User: How does this 67-residue minibinder sit on its target, an arachnid adenylate kinase isoenzyme 6 homolog?

Target: MARRGLPNILITGTPGTGKSTLASVVARRSGLDWLNVGQVAKKNDLFDGYDKKYDCAVLDEEELVDELDDKLSQPSGGNLGDYHGCDFFPKRWFDVVFVLRTDNASLYDRLRARGYTGKKLEENVQCEIFQTILDEARESNGNAKVS

Starting design: MSARRRVDIDVEEGPNDASFELYVDDRLVSRARAYRLRDLLVVEADLSGDAETREAVAVLIERVARR

This is the structural model for those sequences.
């Protein structure tokens, strides 16, 4: 069944993997409609509190879903989202999820250069979303080969 | 097709997944894997952060979007 005229695509990955830069390039090449989720959240003030451990505003996930649902539910599709999280998005929103990875040393060096240290570095692997998506997919596919 | 670098994507399909090797001017710059989770297509891609690798991954995403 053709679910949409063009697919809705999510680019996800830990901070520092270059998701927004990649999304901008893809949007330019493909004509997909870029939805920078972080900017949508900022522009619409979709935050509820502050996390001192991560030195960041806490996203109000429910409000973000409410804000984006009309756009991402349209049958025309063709949306390209980028965000470092993905576990709270309705599964019906996206047809394809791109999970970006770097080697641990490269990601670590980037985060350290940006001032992330100690506990904050460990918790930025909170994008366990990378690993959770990977783990769930591997379990669903059985013996899928990883190259 | 400009005088810009060429991106070539080699695909090896398995029963439940596909593997991709992404080349820029005959150099391997990234690998990706695709598989399904129910109705969702999941693609894992290595991104080193340099512009060349980013361009190759962007080509992969564009092709997936166009199929």
């Amino acid at each position: 069944m053709a679910r949409r005229g063009l697919p809705n695509i999510l680019i996800t990955g830990t901070p520092g993997t270059g998701k927004s830069t990649l999304a901008s390039v893809v949007a330019r090449r493909s004509g997909l409609d870029w939805l920078n989720v972080g900017q949508v959240a900022k522009k619409n003030d979709l935050f509820d509190g502050y996390d001192k451990k991560y030195d960041c505003a806490v996203l109000d996930e429910e409000e973000l879903v409410d804000e984006l649902d009309d756009k991402l539910s349209q049958p025309s599709g063709g949306n390209l989202g980028d965000y470092h999280g993905c576990d709270f998005f309705p599964k019906r929103w996206f047809d394809v999820v791109f999970v970006l990875r770097t080697d641990n040393a490269s990601l670590y060096d980037r985060l350290r250069a940006r001032g992330y240290t100690g506990k904050k570095l460990e918790e930025n692997v909170q994008c366990e979303i990378f690993q959770t998506i990977l783990d769930e997919a591997r379990e669903s596919n059985g013996n899928a080969k990883v190259s | 097709m400009s005088a810009r670098r060429r991106v070539d994507i080699d695909v090896e399909e398995g029963p439940n997944d596909a593997s991709f090797e992404l080349y820029v001017d005959d150099r391997l710059v990234s690998r990706a894997r695709a598989y399904r989770l129910r109705d969702l297509l999941v693609v894992e891609a290595d991104l080193s952060g340099d512009a060349e690798t980013r361009e190759a991954v962007a080509v992969l995403i564009e092709r997936v979007a166009r199929r």

Reply: Its fourth strand pairs with the target's strand, with binder Leu41, Val43 and Ala45 making backbone hydrogen bonds between target Asp95 and Arg101. Its helix lays Val57, Leu60, Ile61 and Val64 across a hydrophobic patch that includes target Leu22, Val26, Val96 and Phe98. Binder Glu55 and Glu62 form salt bridges with target Arg29. All structures and binding changes here are computed, not measured in a lab.

User: With that design as the baseline, should I expect mutating valine 42 to isoleucine and valine 43 to glutamate to boost binding?

Reply: No, expect a large decline. Both strand positions keep much the same neighbors, and Glu43 retains its backbone bonds. However, it puts a carboxylate against the target's Phe98, where valine offered a hydrophobic surface. Burying that charge is the likely cost, though the two mutations are not separated.

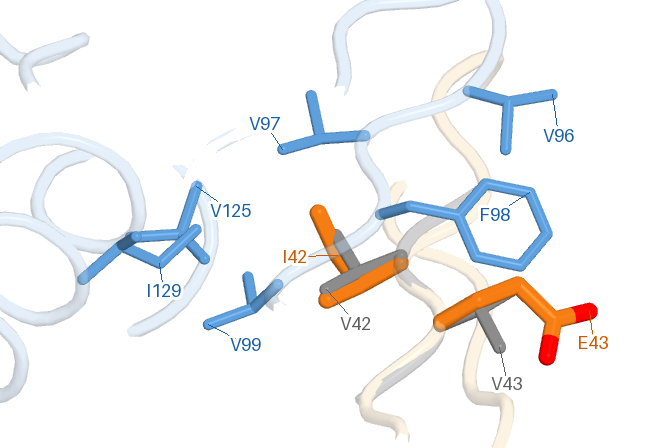
Valine 42 to isoleucine and valine 43 to glutamate near target Val97, Phe98 and Val99, with old side chains gray, new ones orange and target residues blue. The close-ups each come from a single predicted structure, whose polar contacts are dashed; the discussion ignores those that don't recur across predictions.

User: What happens to binding with arginine 31 to methionine and arginine 33 to glutamate?

Reply: It likely stays put. The binder settles differently, but neither third-strand position holds a lasting contact before or after, which may be why their charge matters little.

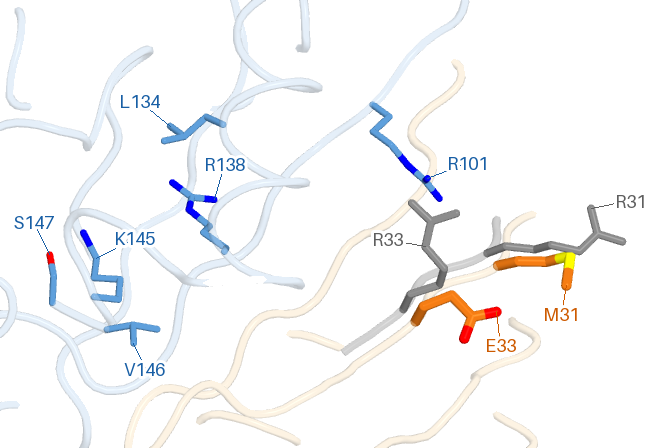
Arginine 31 to methionine and arginine 33 to glutamate, with target Leu134 and Arg138.

User: Will the target be bound less tightly after glutamate 44 to aspartate and arginine 66 to lysine?

Reply: No, about equally tightly, by prediction. Strand residue Glu44 only grazes target Val99 and Arg101, whereas Asp44 hydrogen-bonds to the backbone of target Leu107. The binder's helix loses contacts with target Thr21 and Leu22, perhaps offsetting that gain. Position 66 stays out of contact.

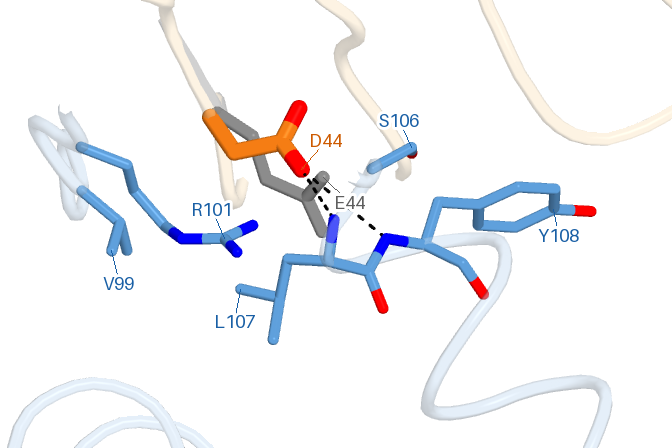
Glutamate 44 to aspartate, with target Val99, Arg101 and Leu107.

User: Do leucine 41 to tyrosine and glutamate 62 to aspartate make the binder stick better?

Reply: No, predicted binding stays roughly where it is. Tyr41 keeps leucine's backbone bonds and its contact with target Val96. The shorter Asp62 still touches target Ser30 but gives up the salt bridge to Arg29, which therefore seems dispensable.

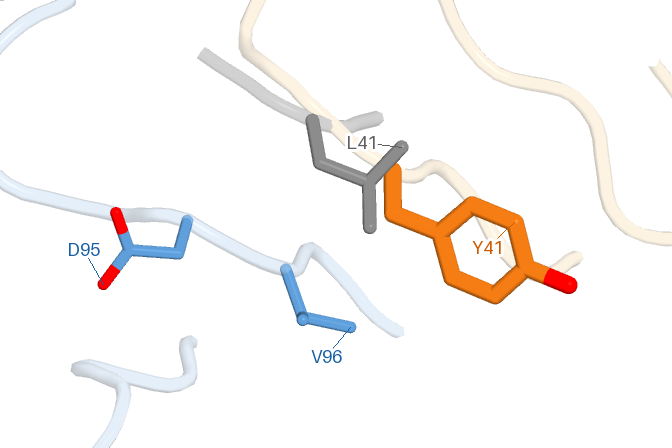
Leucine 41 to tyrosine, beside target Asp95 and Val96.

User: True or false: the variant with arginine 33 to methionine and glutamate 62 to aspartate binds less tightly than the baseline.

Reply: False; modelled binding is roughly equal. The binder repositions, Met33 is as uninvolved as the arginine, and Asp62 again forfeits the bridge to target Arg29 without evident cost.

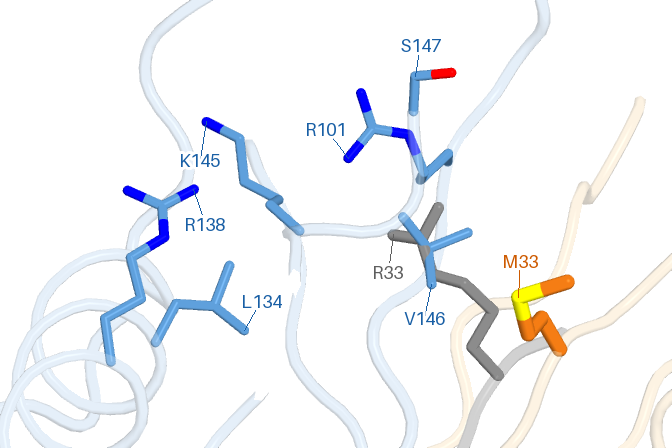
Arginine 33 to methionine, with target Leu134 and Arg138.

User: Should I expect a boost from serine 19 to glutamine and leucine 37 to histidine?

Reply: No, expect no change. These positions, on the binder's second and third strands, engage the target with neither the old nor the new side chains, although the binder's placement changes.

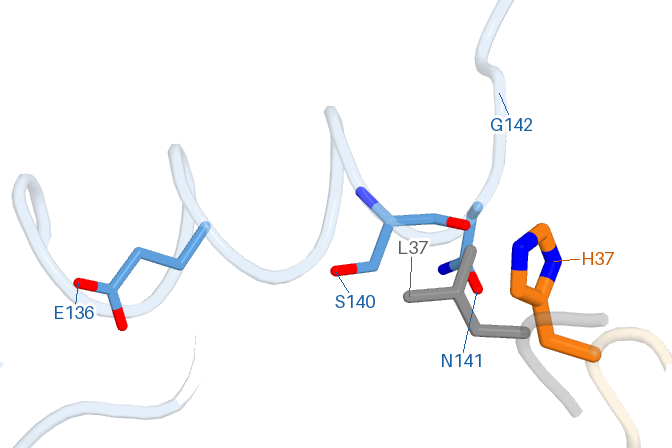
Leucine 37 to histidine, with target Ser140 and Asn141.

User: What happens to binding with arginine 36 to lysine and leucine 47 to glutamine?

Reply: It likely holds steady. Position 36 remains out of contact. In the loop after the pairing strand, Gln47 keeps leucine's backbone bond to target Arg101 and also leans against Leu100, apparently too small an addition to matter.

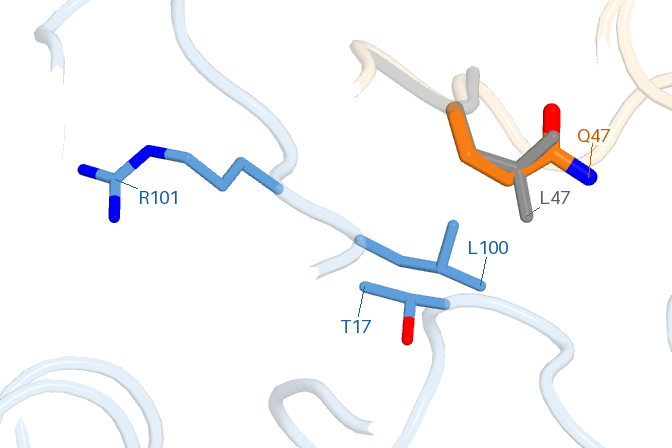
Leucine 47 to glutamine, near target Thr17, Leu100 and Arg101.

User: Will the target be held less tightly after leucine 37 to phenylalanine and glutamate 62 to aspartate?

Reply: No, the predicted hold is about the same. Phe37 reaches target Leu121 and Val125, hydrophobic partners the leucine lacks, while Asp62 drops its salt bridge. Since the other Asp62 variants also leave the outcome unchanged, the ring probably adds little.

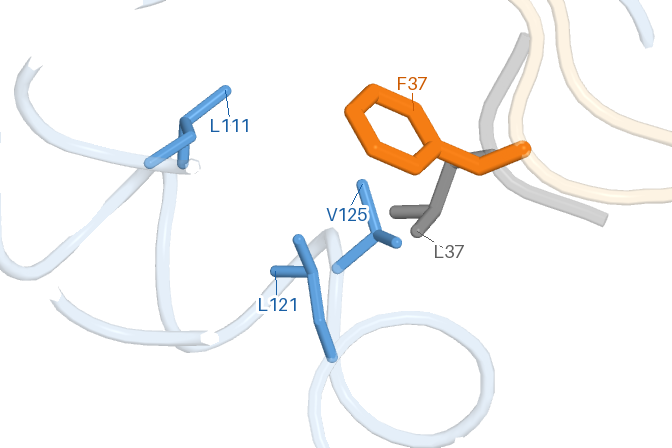
Leucine 37 to phenylalanine, beside target Leu121 and Val125.

User: Do leucine 37 to glutamine and arginine 54 to histidine improve binding?

Reply: No, computed binding hardly moves. The binder shifts and Gln37 meets target Arg138. On the binder's helix, Arg54 lies against target Thr21 and Leu22, whereas the shorter histidine only brushes Leu22 and Arg110. Gain and loss may cancel.

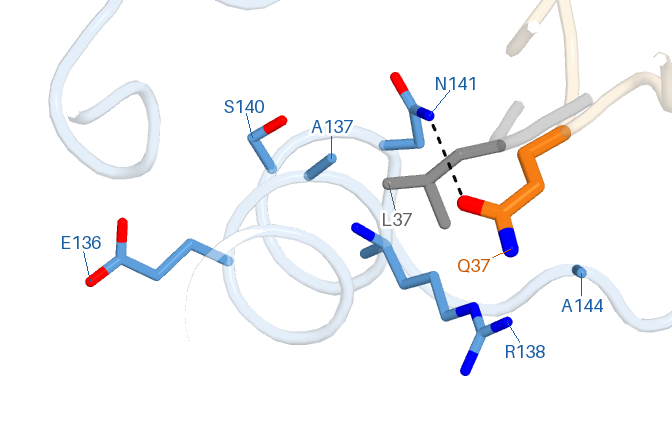
Leucine 37 to glutamine, near target Arg138 and Asn141.

User: True or false: aspartate 17 to asparagine with glutamate 44 to valine weakens binding.

Reply: False; the prediction is about even. Position 17 stays off the interface. With the binder reseated, Val44 rests against target Arg101, which glutamate only skims, so this baseline does not seem to need an acid there.

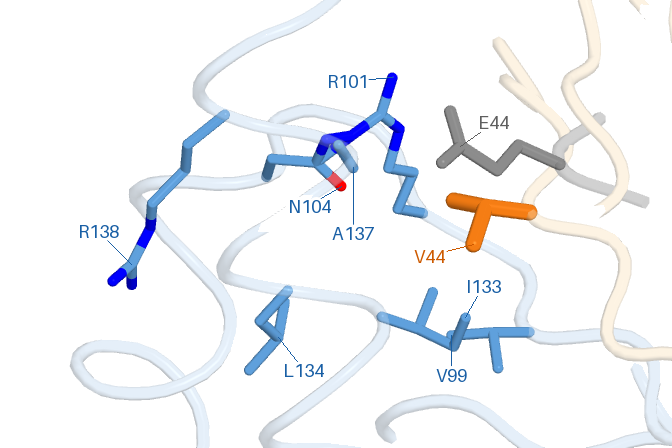
Glutamate 44 to valine, near target Val99 and Arg101.

User: Should I expect arginine 33 to lysine and serine 48 to alanine to help?

Reply: No, expect much the same binding. Lys33 finds target Tyr108 and binder Leu37 picks up target Leu121, but these new contacts seem to count for little. Loop position 48 has no stable partner either way.

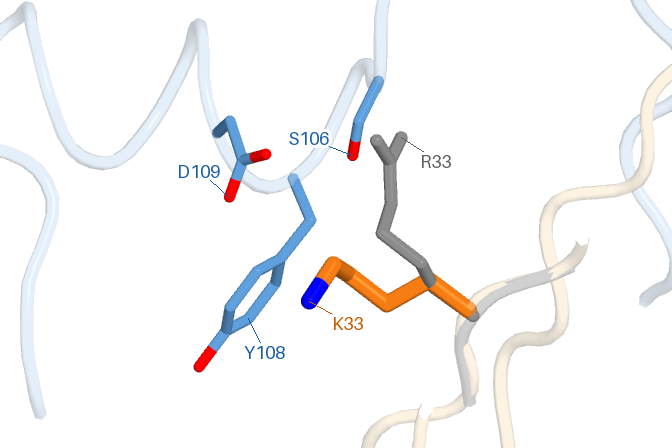
Arginine 33 to lysine, beside target Tyr108.

User: What happens to binding with arginine 38 to proline and leucine 47 to histidine?

Reply: It likely goes up, and this variant becomes the baseline. His47 keeps the backbone bond to target Arg101, adds hydrogen bonds to Thr17's backbone and to Thr102, and nestles against Gly18 and Leu100. The binder shifts, bringing its Tyr35 and Val42 against target Arg138.

A ring that both packs and hydrogen-bonds may suit this site better than leucine or glutamine. Pro38 makes no lasting contact, but could contribute by stiffening its loop, so the credit cannot be divided.

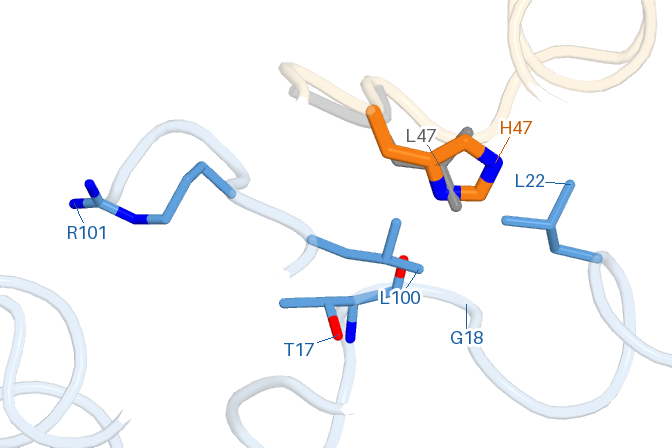
Leucine 47 to histidine, among target Thr17, Gly18, Leu100 and Arg101.

User: Will the target be bound less tightly after arginine 54 to tyrosine and arginine 67 to tryptophan?

Reply: Yes, less tightly in the model, so neither is kept. In this baseline Arg54 lies along target Thr21, Leu22 and Val25. Tyrosine trades Val25 for Gly18, which binder His47 no longer touches, and binder Val64 loses target Val96 and Phe98. The ring may crowd His47, though the terminal Trp67, which has no target partner, could also matter.

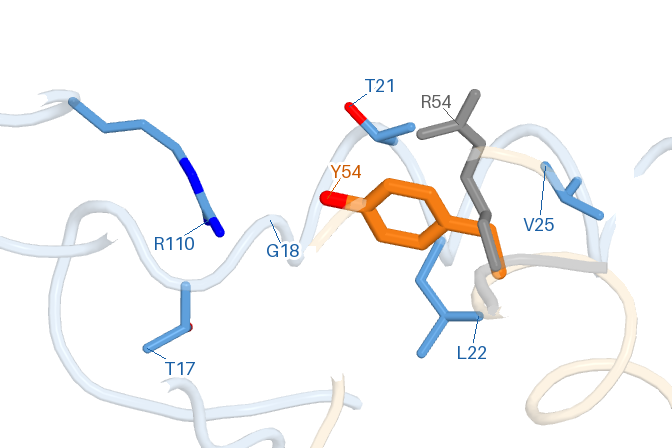
Arginine 54 to tyrosine, near target Gly18, Thr21, Leu22 and Val25.

User: Do methionine 1 to glutamine and leucine 40 to alanine make the binder stick better?

Reply: Yes, predicted binding improves, and both carry forward into the baseline. Position 1 stays out of contact. At the start of the pairing strand, Leu40 touches target Asp95, Val96, Val97 and Asn141, while alanine keeps only Asn141. Yet the adjoining binder loop gains: Pro38 meets target Gly142, and Asp39 touches Lys91 and forms a backbone bond with Asn141. Removing bulk plausibly lets that loop settle closer, though Ala40 is not tested alone.

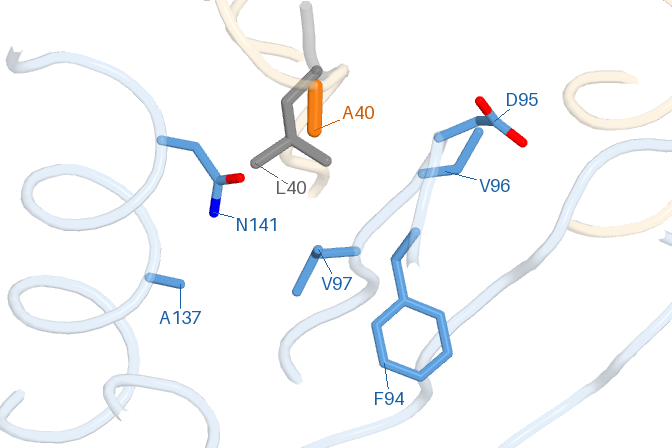
Leucine 40 to alanine, near target Asp95, Val96, Val97 and Asn141.

User: True or false: arginine 5 to proline with aspartate 39 to glycine binds less tightly than this baseline.

Reply: False; expect roughly equal binding. Position 5 is uninvolved. Gly39 loses target Lys91 but keeps the backbone bond to Asn141 and adds others to Asn143 and Arg3, suggesting that this position works mainly through its backbone.

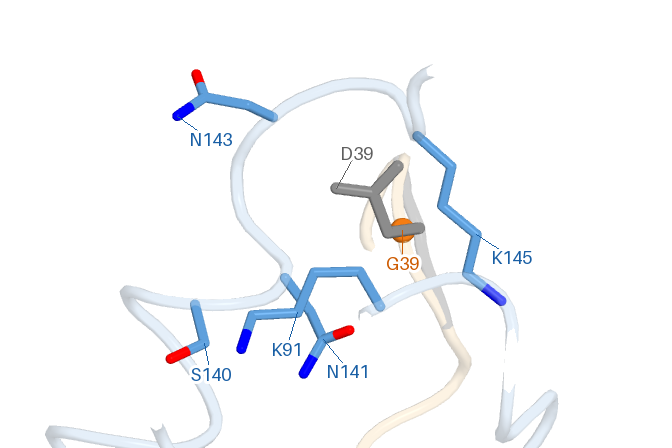
Aspartate 39 to glycine, near target Lys91, Asn141 and Asn143.

User: Should I expect alanine 45 to threonine and arginine 54 to tryptophan to boost binding?

Reply: No, expect a steep decline. Thr45 keeps the strand pairing but brings a branched, polar side chain against target Phe98. Trp54, like tyrosine, swaps target Val25 for Gly18. Binder His47 loses target Gly18 and Thr102, and binder Ile61 loses target Ile11. Crowding from either mutation could be responsible.

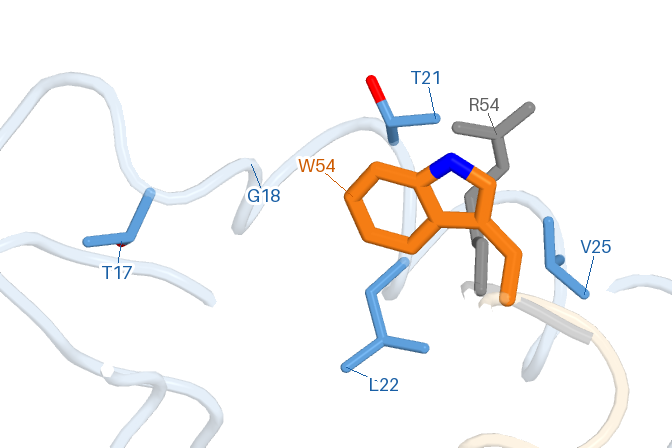
Arginine 54 to tryptophan, near target Gly18, Thr21 and Leu22.

User: What happens to binding with glutamate 44 to arginine and glutamate 55 to phenylalanine?

Reply: It likely goes down. In this baseline Glu44 forms a salt bridge with target Arg101, and arginine puts like charges together instead. Phe55 touches target Arg29 but cannot replace glutamate's salt bridge. The binder also moves, and its residues 37 to 39 lose contacts with target Asn141 and Gly142. Either lost charge pair may contribute.

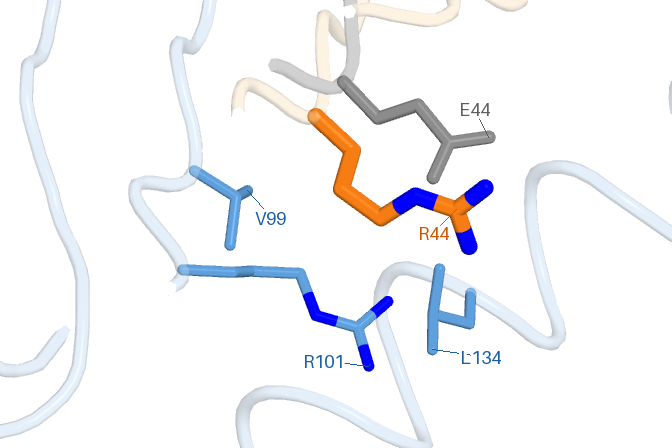
Glutamate 44 to arginine, near target Arg101 and Leu134.

User: Which design comes out best, and what does this target want?

Reply: The best predicted design carries methionine 1 to glutamine, arginine 38 to proline, leucine 40 to alanine and leucine 47 to histidine, and its modelled interface is a confident one.

Final design: QSARRRVDIDVEEGPNDASFELYVDDRLVSRARAYRLPDALVVEADHSGDAETREAVAVLIERVARR

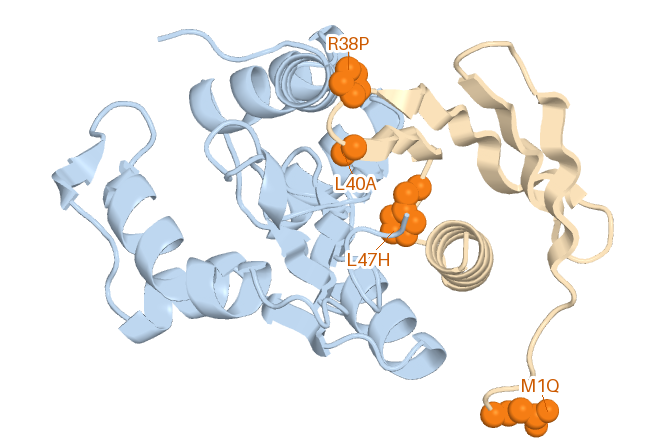
The final complex, with the target pale blue, the binder pale orange and side chains that differ from the start as orange spheres.

The predictions favor backbone pairing through binder positions 41, 43 and 45, with hydrophobic Val43 and small Ala45. They retain Val57, Leu60, Ile61 and Val64 over the target's hydrophobic patch. At the ends of the pairing strand, they favor His47 by target Thr17 and Gly18, and small Ala40 with Pro38 by target Asn141 and Gly142. Glu44 and Glu55 complement target Arg101 and Arg29, while binder positions 33, 37 and 62 appear tolerant in the starting design.

The predictions argue against a charge at binder position 43, a large aromatic at 54, and replacing both acids at 44 and 55. Each preference comes from paired mutations, so individual contributions remain inferences.